The target was a four helix bundle protein from Bacteroidota.

Target sequence: MHNFRELKIWQRGIETVIDTYKLLEQLPDSEKYGLTSQMKRCAISIPSNIAEGSGRNSDKDFAHFLDISIGSANELETQLIIAEKSKFITDTESEKLIAEINELQK

Starting antibody Fv (VH and VL, each numbered sequentially): VH: QVQLVQSGAEVKKPGSSVKVSCKTSGGSFSNSFFNWVRQAPGQGPEWMGRVSPRRGRINYAQKFQGRITITADKSTSTAYMELSSLTSEDTAIYYCARIDPKSPFDSFDYWGQGTLVTVSS VL: QSVLTQPPSASGTPGQRVTISCSGSSSNIGSFKVNWYQHLPGTAPKLLMSSNDKRPSGVPARFSGSKSGTSASLAISGLRSEDEADYYCASRDRDRNYLVFGGGTKLTVL

Here is the predicted structure of the unmutated complex.
């Protein structure tokens, strides 16, 4: 039994979600059900899978959920690059959040 | 305290180049993004370009593409901007500024004191 | 010419409220956050307001910002002589290279 709220990786994942939501305010309303919706889901998935894995009884199950979190992080990074190249966010805004995501994966 | 200190004023002839330095103290150089902004007499500020020392990423405004070079030296915590083929229209105060590393948005939280470059024959 | 439009000057007496406007378009202020910079000649420019209405640490509460549509406004209440400076708005622009600035407003405290 883990108290996932004490895990540093979970806490950083929550901050990543909050920062992602802030950046998404700059996307046009036409993306509300497109890129915006997808990025919100990927961001939320990161800490959600950390919490799910921490509740599992085996190290194998925990590692599986951490792998899912890593996959979601990679997907969010891809979506940040797409948003940058579509000029919805700047490359410095994407780089700051990508660096946050990459630090989280460590 | 974060402080950006720029090199001194320069007087240049048309056709020459100028290289302005911007040394950072009191903060992380590698985790910051350094921008160059100039302001000519009677005009508003104009963004020229930026460098990310961590990733080595460099971006230039289209207007200066081909005659601007921006670099960063992590070992001295110094960013540089070089502008070539100078004309009298390049007479301006040149500023460096960093992006606030703690904000998800781009705001320039610290600026250098400015470097006056005068281009005259 | 500056992409964002500011009045070239503004004035007020100590204690007064003064507003400085910044007009843009849907490609900049209409879509992105507005920052304000204060510049006292002979010194480095200073970030005065970020993200439309957020005061950085050390900026007095008498400074406030707002944004509506494609326009932004900086308000200074309780005007003081030390507020005499140049004020610049800035925003990201979708169609230009990164940032666009206003031409600046010289505030005189009478």
């Amino acid at each position: 039994m883990h108290n996932f709220r004490e895990l540093k990786i979970w806490q950083r994942g929550i901050e990543t979600v909050i920062d992602t939501y802030k950046l998404l305010e700059q996307l046009p309303d036409s993306e509300k059900y497109g890129l915006t919706s997808q990025m919100k889901r990927c961001a939320i998935s990161i800490p959600s899978n950390i919490a799910e894995g921490s509740g599992r009884n085996s190290d194998k199950d925990f590692a599986h959920f951490l792998d899912i979190s890593i996959g979601s992080a990679n997907e969010l990074e891809t979506q940040l690059i797409i948003a940058e190249k579509s000029k919805f966010i700047t490359d410095t805004e994407s780089e700051k959040l990508i660096a946050e995501i990459n630090e989280l994966q460590k | 305290q974060v402080q950006l200190v720029q090199s001194g004023a320069e007087v240049k002839k048309p056709g020459s180049s100028v290289k302005v330095s911007c040394k950072t103290s009191g903060g992380s150089f590698s985790n910051s993004f350094f921008n160059w902004v100039r302001q000519a007499p009677g005009q508003g500020p104009e963004w020229m370009g930026r460098v990310s020392p961590r990733r080595g990423r460099i971006n230039y405004a289209q207007k200066f593409q081909g005659r601007i070079t921006i670099t960063a030296d992590k070992s001295t915590s110094t960013a540089y901007m070089e502008l070539s083929s100078l004309t009298s229209e390049d007479t301006a105060i040149y500023y460096c500024a960093r992006i606030d590393p703690k904000s998800p948005f781009d705001s320039f939280d610290y600026w250098g004191q400015g470097t006056l470059v005068t281009v005259s024959s | 010419q500056s992409v964002l439009t500011q009045p070239p000057s503004a004035s007020g007496t100590p204690g007064q409220r003064v507003t400085i406007s910044c007009s843009g378009s849907s490609s900049n202020i209409g879509s992105f956050k507005v920052n304000w910079y204060q510049h006292l000649p002979g010194t480095a420019p200073k970030l005065l307001m970020s993200s439309n209405d957020k005061r950085p640490s050390g900026v007095p509460a008498r400074f406030s910002g707002s944004k509506s549509g494609t326009s932004a406004s900086l308000a200074i209440s309780g005007l003081r002589s030390e507020d005499e400076a140049d004020y610049y708005c800035a925003s990201r622009d979708r169609d230009r290279n990164y940032l666009v600035f206003g031409g600046g407003t010289k505030l005189t405290v009478l």

All structures were modelled, and every effect on binding was judged from the predicted interface rather than measured.

## VH D106Y

VH Asp106, in CDR-H3, hydrogen-bonded to target Thr90 and Thr92, formed a salt bridge with Lys96 and lay against the like-charged Glu93. The tyrosine mutant was predicted to bind far more weakly than the starting design, which remained the incumbent. It could not be placed on the target with confidence, possibly because a bulky, rigid ring did not fit the space that aspartate had occupied.

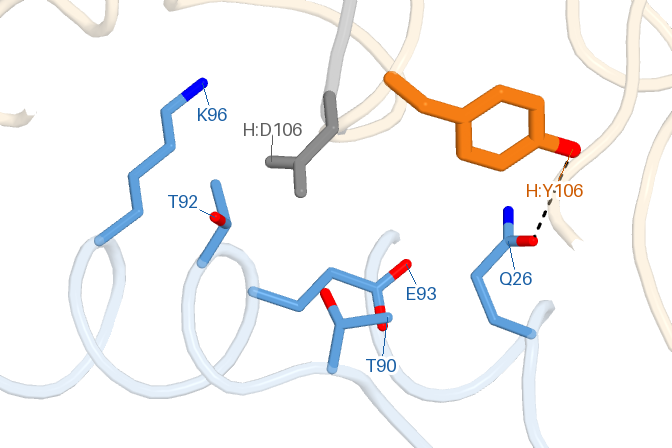
VH D106Y with target Gln26, Thr90, Thr92, Glu93 and Lys96; close-ups show the old side chain in gray, the new one in orange and target residues in blue. Here and below, any dashes link polar atoms that lie close in one sampled model; the discussion ignores those that don't recur across predictions.

## VH F33Y

In CDR-H1, VH Phe33 rested against target Thr92, Glu95 and Lys96. Changing it to tyrosine produced a large predicted loss, and the mutation was dropped. No reliable binding geometry emerged. Since tyrosine differs only by a hydroxyl, the ring may have sat too snugly against this helix to accept an added polar group.

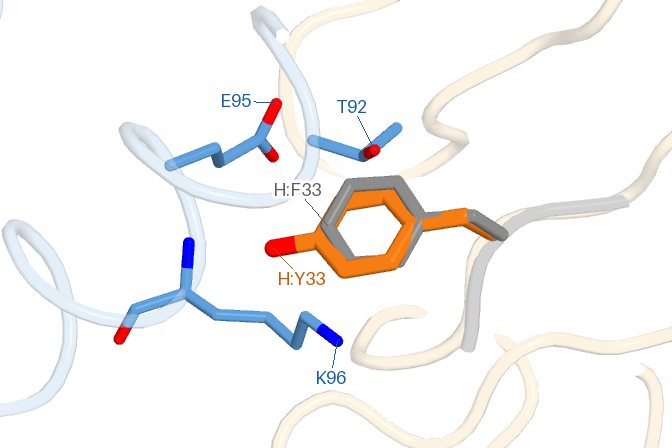
VH F33Y, laid onto the earlier design's pose, with target Thr92, Glu95 and Lys96.

## VH P104I

VH Pro104, in CDR-H3, touched only target Lys22. With isoleucine here, the design was predicted to bind more tightly and became the incumbent. Ile104 reached target Asp19 and Leu23 as well as Lys22. Broader nonpolar packing along this helix probably outweighed the loss of backbone hydrogen bonds from VH Asp100 and Phe105 to target Lys96, and of VH Asp106 packing against target Glu93.

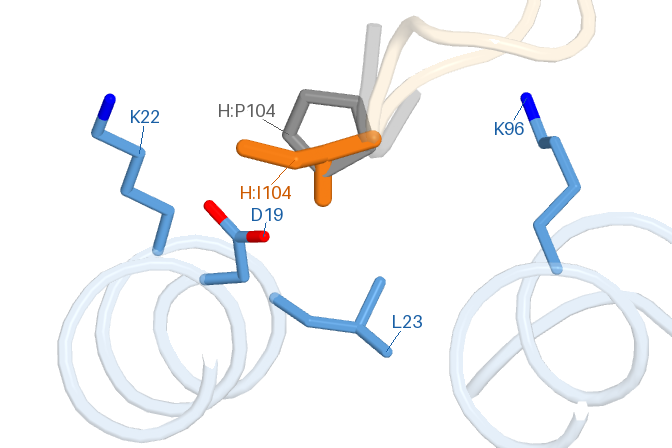
VH P104I with target Asp19, Lys22, Leu23 and Lys96.

## VL Y98E

VL Tyr98, in CDR-L3, lay against target Thr90. Its replacement by glutamate gave a predicted gain and was carried forward. Glu98 itself made no persistent contact with the target, so any benefit was probably indirect. VH Ser103 gained a hydrogen bond to target Lys96, while VH Phe105 recovered its backbone bond to that lysine and packed against Glu93. VL Arg92 lost a hydrogen bond to the backbone of target Lys87.

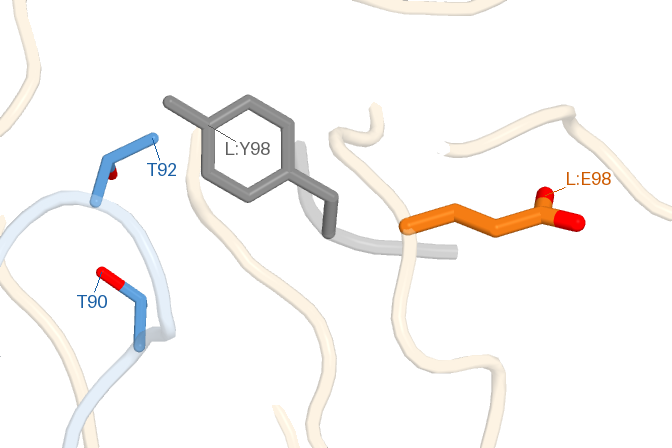
VL Y98E with target Thr90 and Thr92.

## VH S52H

The small CDR-H2 residue VH Ser52 hydrogen-bonded to target Glu95. Histidine in its place was predicted to bind far more weakly than the incumbent and was rejected. The complex had no dependable modelled arrangement. Histidine can also donate a hydrogen bond, but its ring was probably too large for a position so close to the target helix.

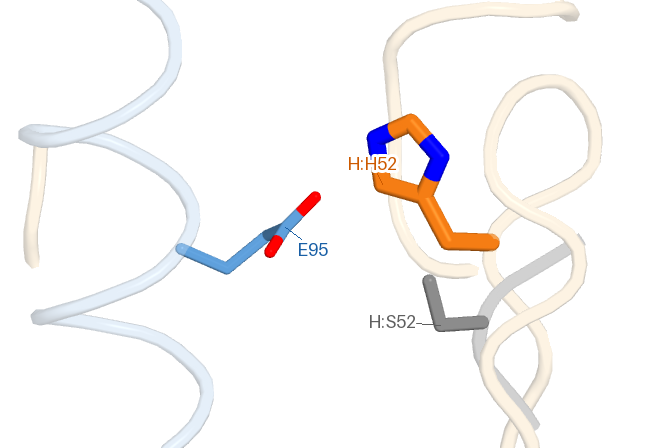
VH S52H with target Glu95.

## VH D106H

In the incumbent, VH Asp106 still bonded to target Thr90, Thr92 and Lys96, with Glu93 nearby. A large predicted loss followed the change to histidine, so aspartate stayed. As with tyrosine, the mutant could not be confidently positioned. Removing the like charge beside Glu93 was evidently not enough to help, and both results suggested that this site accommodated rings poorly.

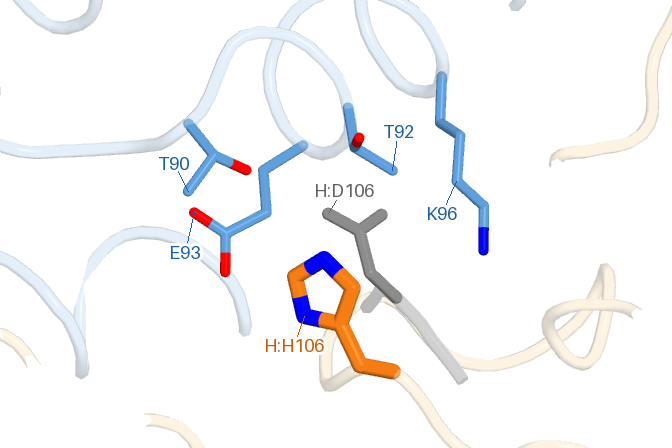
VH D106H with target Thr90, Thr92, Glu93 and Lys96.

## VH S103Q

VH Ser103, in CDR-H3, hydrogen-bonded to target Lys96 through both backbone and side chain. The glutamine mutant was predicted to bind about as well as the incumbent and was not adopted. Gln103 kept only the backbone bond, and VH Phe105 lost its own backbone bond to the same lysine. The serine hydroxyl therefore appeared to contribute little.

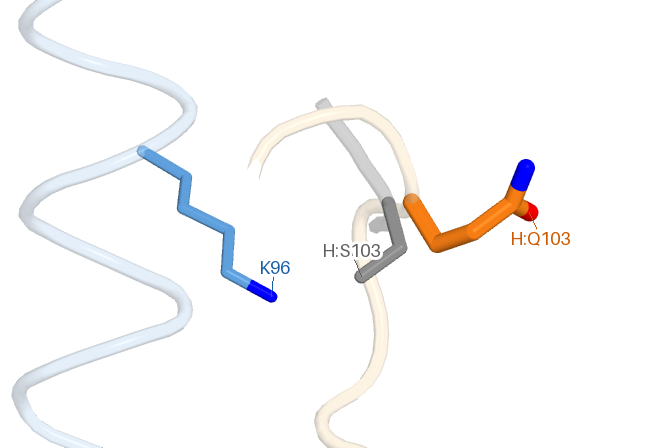
VH S103Q with target Lys96.

## VH R57K

From CDR-H2, VH Arg57 formed salt bridges with target Glu84 and Glu95 and lay against Asp91. Lysine left predicted binding essentially unchanged, and arginine was retained. Lys57 paired with target Asp91 instead, VH Arg55 took up a salt bridge with Glu95, and VL Phe32 reached Ile89. Meanwhile, VH Ser103 and Asp106 lost bonds to target Lys96, and VH Phe105 left Gln26. The acidic patch seemed able to accept positive charge in more than one arrangement.

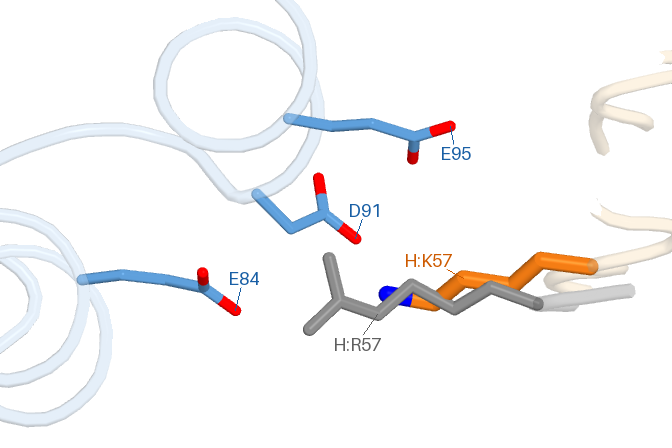
VH R57K with target Glu84, Asp91 and Glu95.

## VH F105Y

VH Phe105, in CDR-H3, packed against target Lys22, Leu23, Gln26 and Glu93, and its backbone bonded to Lys96. The tyrosine mutant was predicted to bind more weakly and was set aside. Tyr105 kept the backbone bond but none of the packing, suggesting that a hydroxyl was unwelcome in this partly nonpolar site between helices. VH Asp106 and VL Lys33 gained contact with target Glu93 and Gln26, respectively, but hydrogen bonds from VH Ser103 to target Lys96 and from VL Arg94 to target Lys87 were lost.

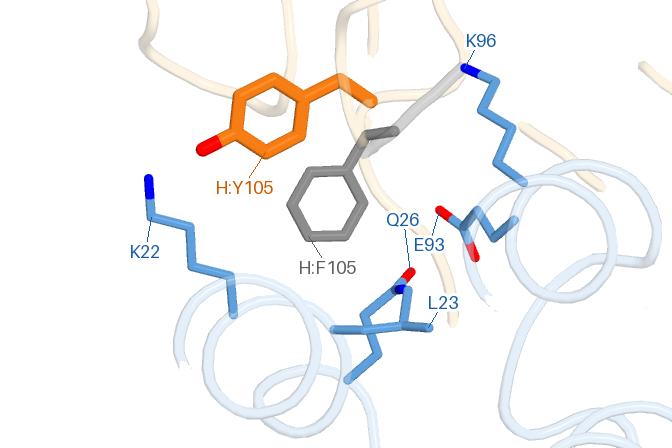
VH F105Y with target Lys22, Leu23, Gln26, Glu93 and Lys96.

## VL R92H

VL Arg92, in CDR-L3, touched target Thr90 and formed a salt bridge with Asp91. Histidine brought a predicted gain, making this mutant the new incumbent. His92 kept the Thr90 contact but not the salt bridge, and VH Arg57 paired with Asp91 instead. VL Phe32 gained packing against target Phe88, while VH Ser103 lost its side-chain bond to target Lys96. The shorter, largely neutral residue may have eased crowding of positive charges around Asp91.

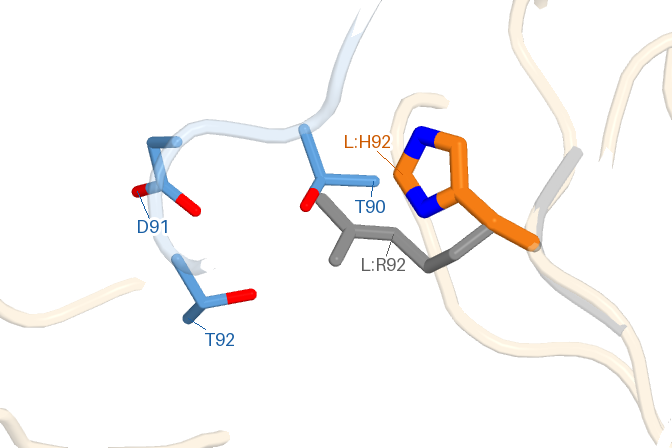
VL R92H with target Thr90, Asp91 and Thr92.

## VL R94E

Also in CDR-L3, VL Arg94 lay along Lys87 in the target loop and hydrogen-bonded to its backbone. Reversing the charge with glutamate resulted in a predicted loss, and the incumbent stood. Glu94 only grazed Lys87. Although an acid beside a lysine might look attractive, the useful partner was probably the backbone carbonyl, to which arginine can donate a hydrogen bond and glutamate cannot.

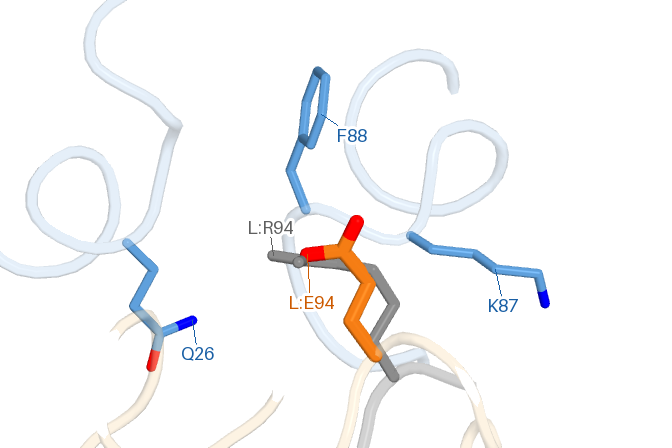
VL R94E with target Gln26, Lys87 and Phe88.

## VH R55K

VH Arg55, in CDR-H2, rested against target Glu95. Predicted binding was about the same with lysine, and the mutation was not kept. Lys55 made the same contact, suggesting that either long, basic side chain would serve and that the guanidinium group had no special role.

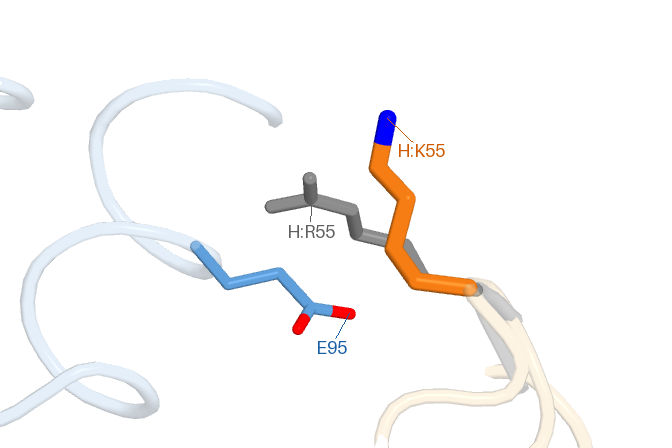
VH R55K with target Glu95.

## VH R57K with VL His92 present

VH Arg57 now formed salt bridges with target Glu84 and Asp91 and also packed against Asp91. In this background, lysine gave neither a predicted gain nor a loss, leaving the incumbent in place. Lys57 preserved the salt bridges without the packing. As before, positive charge seemed to matter more than the shape of the group carrying it.

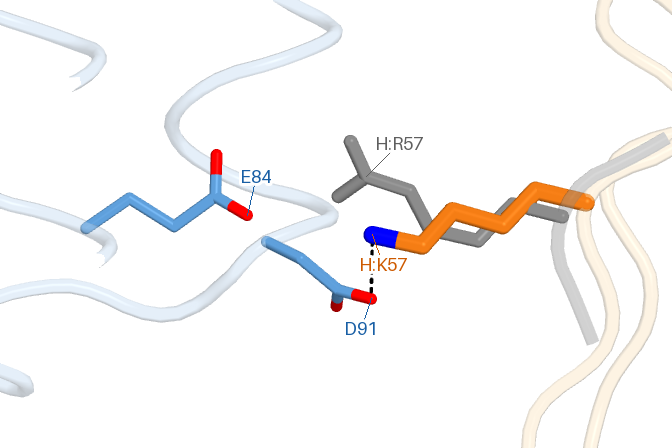
VH R57K with target Glu84 and Asp91.

## VH D106M

VH Asp106 retained its hydrogen bonds to target Thr90 and Thr92 and its salt bridge with Lys96, close to the like charge of Glu93. The methionine mutant was predicted to bind comparably and was not carried forward. Met106 packed against Thr90, Thr92 and Glu93, while VH Arg50 switched from packing against target Thr92 to hydrogen-bonding with it. The acid was thus dispensable in the model. A flexible, unbranched chain could apparently substitute packing for polar bonds where the rings of tyrosine and histidine could not.

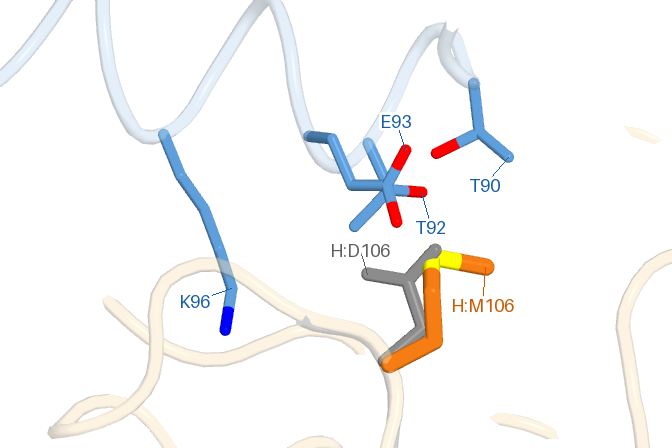
VH D106M with target Thr90, Thr92, Glu93 and Lys96.

## VH F105E

The ring of VH Phe105 still lay among target Lys22, Leu23, Gln26 and Glu93, with its backbone bonded to Lys96. With glutamate, the design was predicted to bind more weakly, so phenylalanine remained. Only the backbone bond survived. New contacts from VH Asp106 to target Glu93 and from VL Lys33 to the backbone of target Lys22 did not appear to compensate. Together with the tyrosine result, this pointed to a preference for a wholly nonpolar side chain.

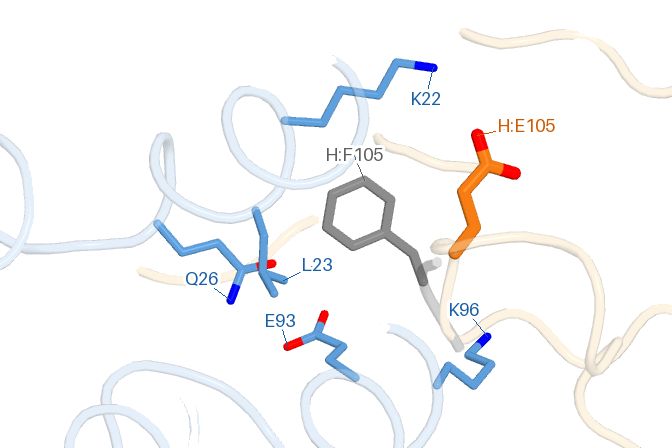
VH F105E with target Lys22, Leu23, Gln26, Glu93 and Lys96.

## VL F32S

VL Phe32, in CDR-L1, covered target Gln26 and the loop residues Phe88, Ile89 and Thr90. Shrinking it to serine led to a predicted loss, and the mutant was discarded. Ser32 made only marginal contact with Gln26. VH Asp100 also lost its backbone bond to target Lys96, and VH Phe105 its contact with target Glu93. The large ring probably both buried nonpolar surface and helped to seat the neighbouring CDR-H3.

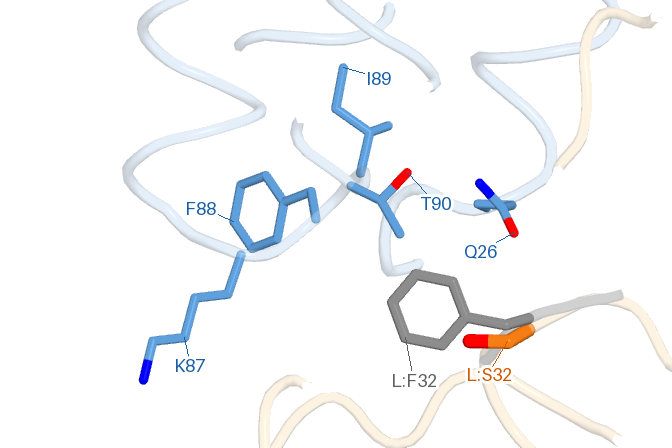
VL F32S with target Gln26, Lys87, Phe88, Ile89 and Thr90.

## VH N59R

VH Asn59, in CDR-H2, scarcely reached target Asp91 in the incumbent. Arginine made no clear difference to predicted binding and was not retained. Arg59 did pack against Asp91 and form a salt bridge with it. However, VH Arg50 and Arg57 already engaged that carboxylate, so a further positive charge may have had little to add.

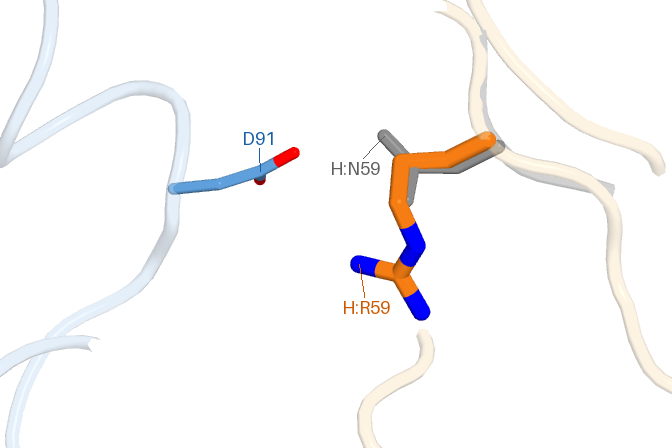
VH N59R with target Asp91.

## VH N59Y

Tyrosine was also tried in place of VH Asn59, with its faint contact to target Asp91. This mutant was predicted to bind on a par with the incumbent, which was kept. Tyr59 hydrogen-bonded to target Glu84 and packed against Asp91, but VH Arg57 lost its contacts with Asp91 and VH Ile104 lost target Leu23. The new interactions seemed merely to replace existing ones.

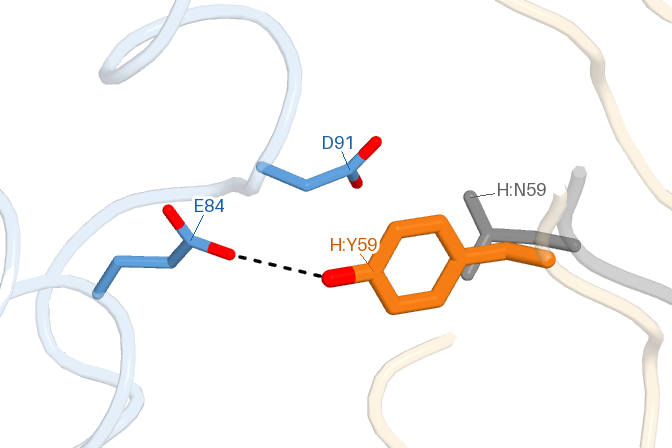
VH N59Y with target Glu84 and Asp91.

## Final design and target preferences

The best design carried VH P104I, VL Y98E and VL R92H. It had a confidently modelled interface and was predicted to bind far more tightly than the starting design.

Final sequence: VH: QVQLVQSGAEVKKPGSSVKVSCKTSGGSFSNSFFNWVRQAPGQGPEWMGRVSPRRGRINYAQKFQGRITITADKSTSTAYMELSSLTSEDTAIYYCARIDPKSIFDSFDYWGQGTLVTVSS VL: QSVLTQPPSASGTPGQRVTISCSGSSSNIGSFKVNWYQHLPGTAPKLLMSSNDKRPSGVPARFSGSKSGTSASLAISGLRSEDEADYYCASHDRDRNELVFGGGTKLTVL

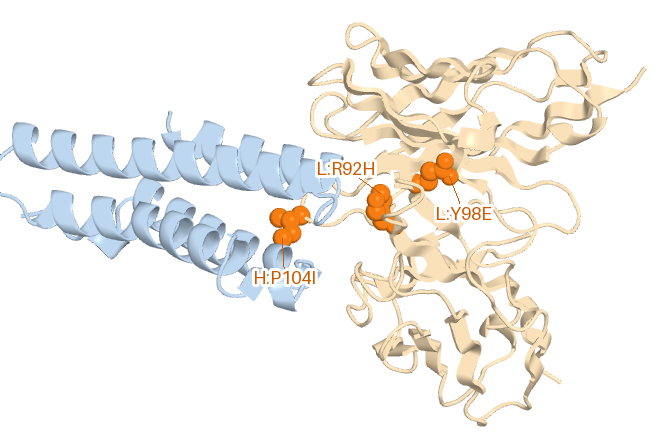
The whole final complex, with the target in pale blue, the binder in pale orange and side chains that differ from the start as orange spheres.

The predictions favored nonpolar side chains across target Asp19, Lys22, Leu23 and Gln26 and the adjoining loop: isoleucine at VH 104 and phenylalanine at VH 105 and VL 32. Against target Thr92, Glu95 and Lys96, they favored the close fit of VH Phe33 and the small hydrogen-bonding VH Ser52. Beside target Thr90 and Thr92, VH 106 accepted aspartate or flexible methionine.

Target Glu84, Asp91 and Glu95 were met by basic CDR-H2 residues, with lysine serving as well as arginine at VH 55 and 57, and no benefit from an extra charge at VH 59. In CDR-L3, the predictions favored arginine at VL 94 to bond with the target Lys87 backbone, histidine over arginine at VL 92, and glutamate over tyrosine at VL 98, the last without a steady contact to explain it. They argued against rings at VH 52 and 106, an added hydroxyl at VH 33 or 105, an acid at VH 105 or VL 94, and a small residue at VL 32.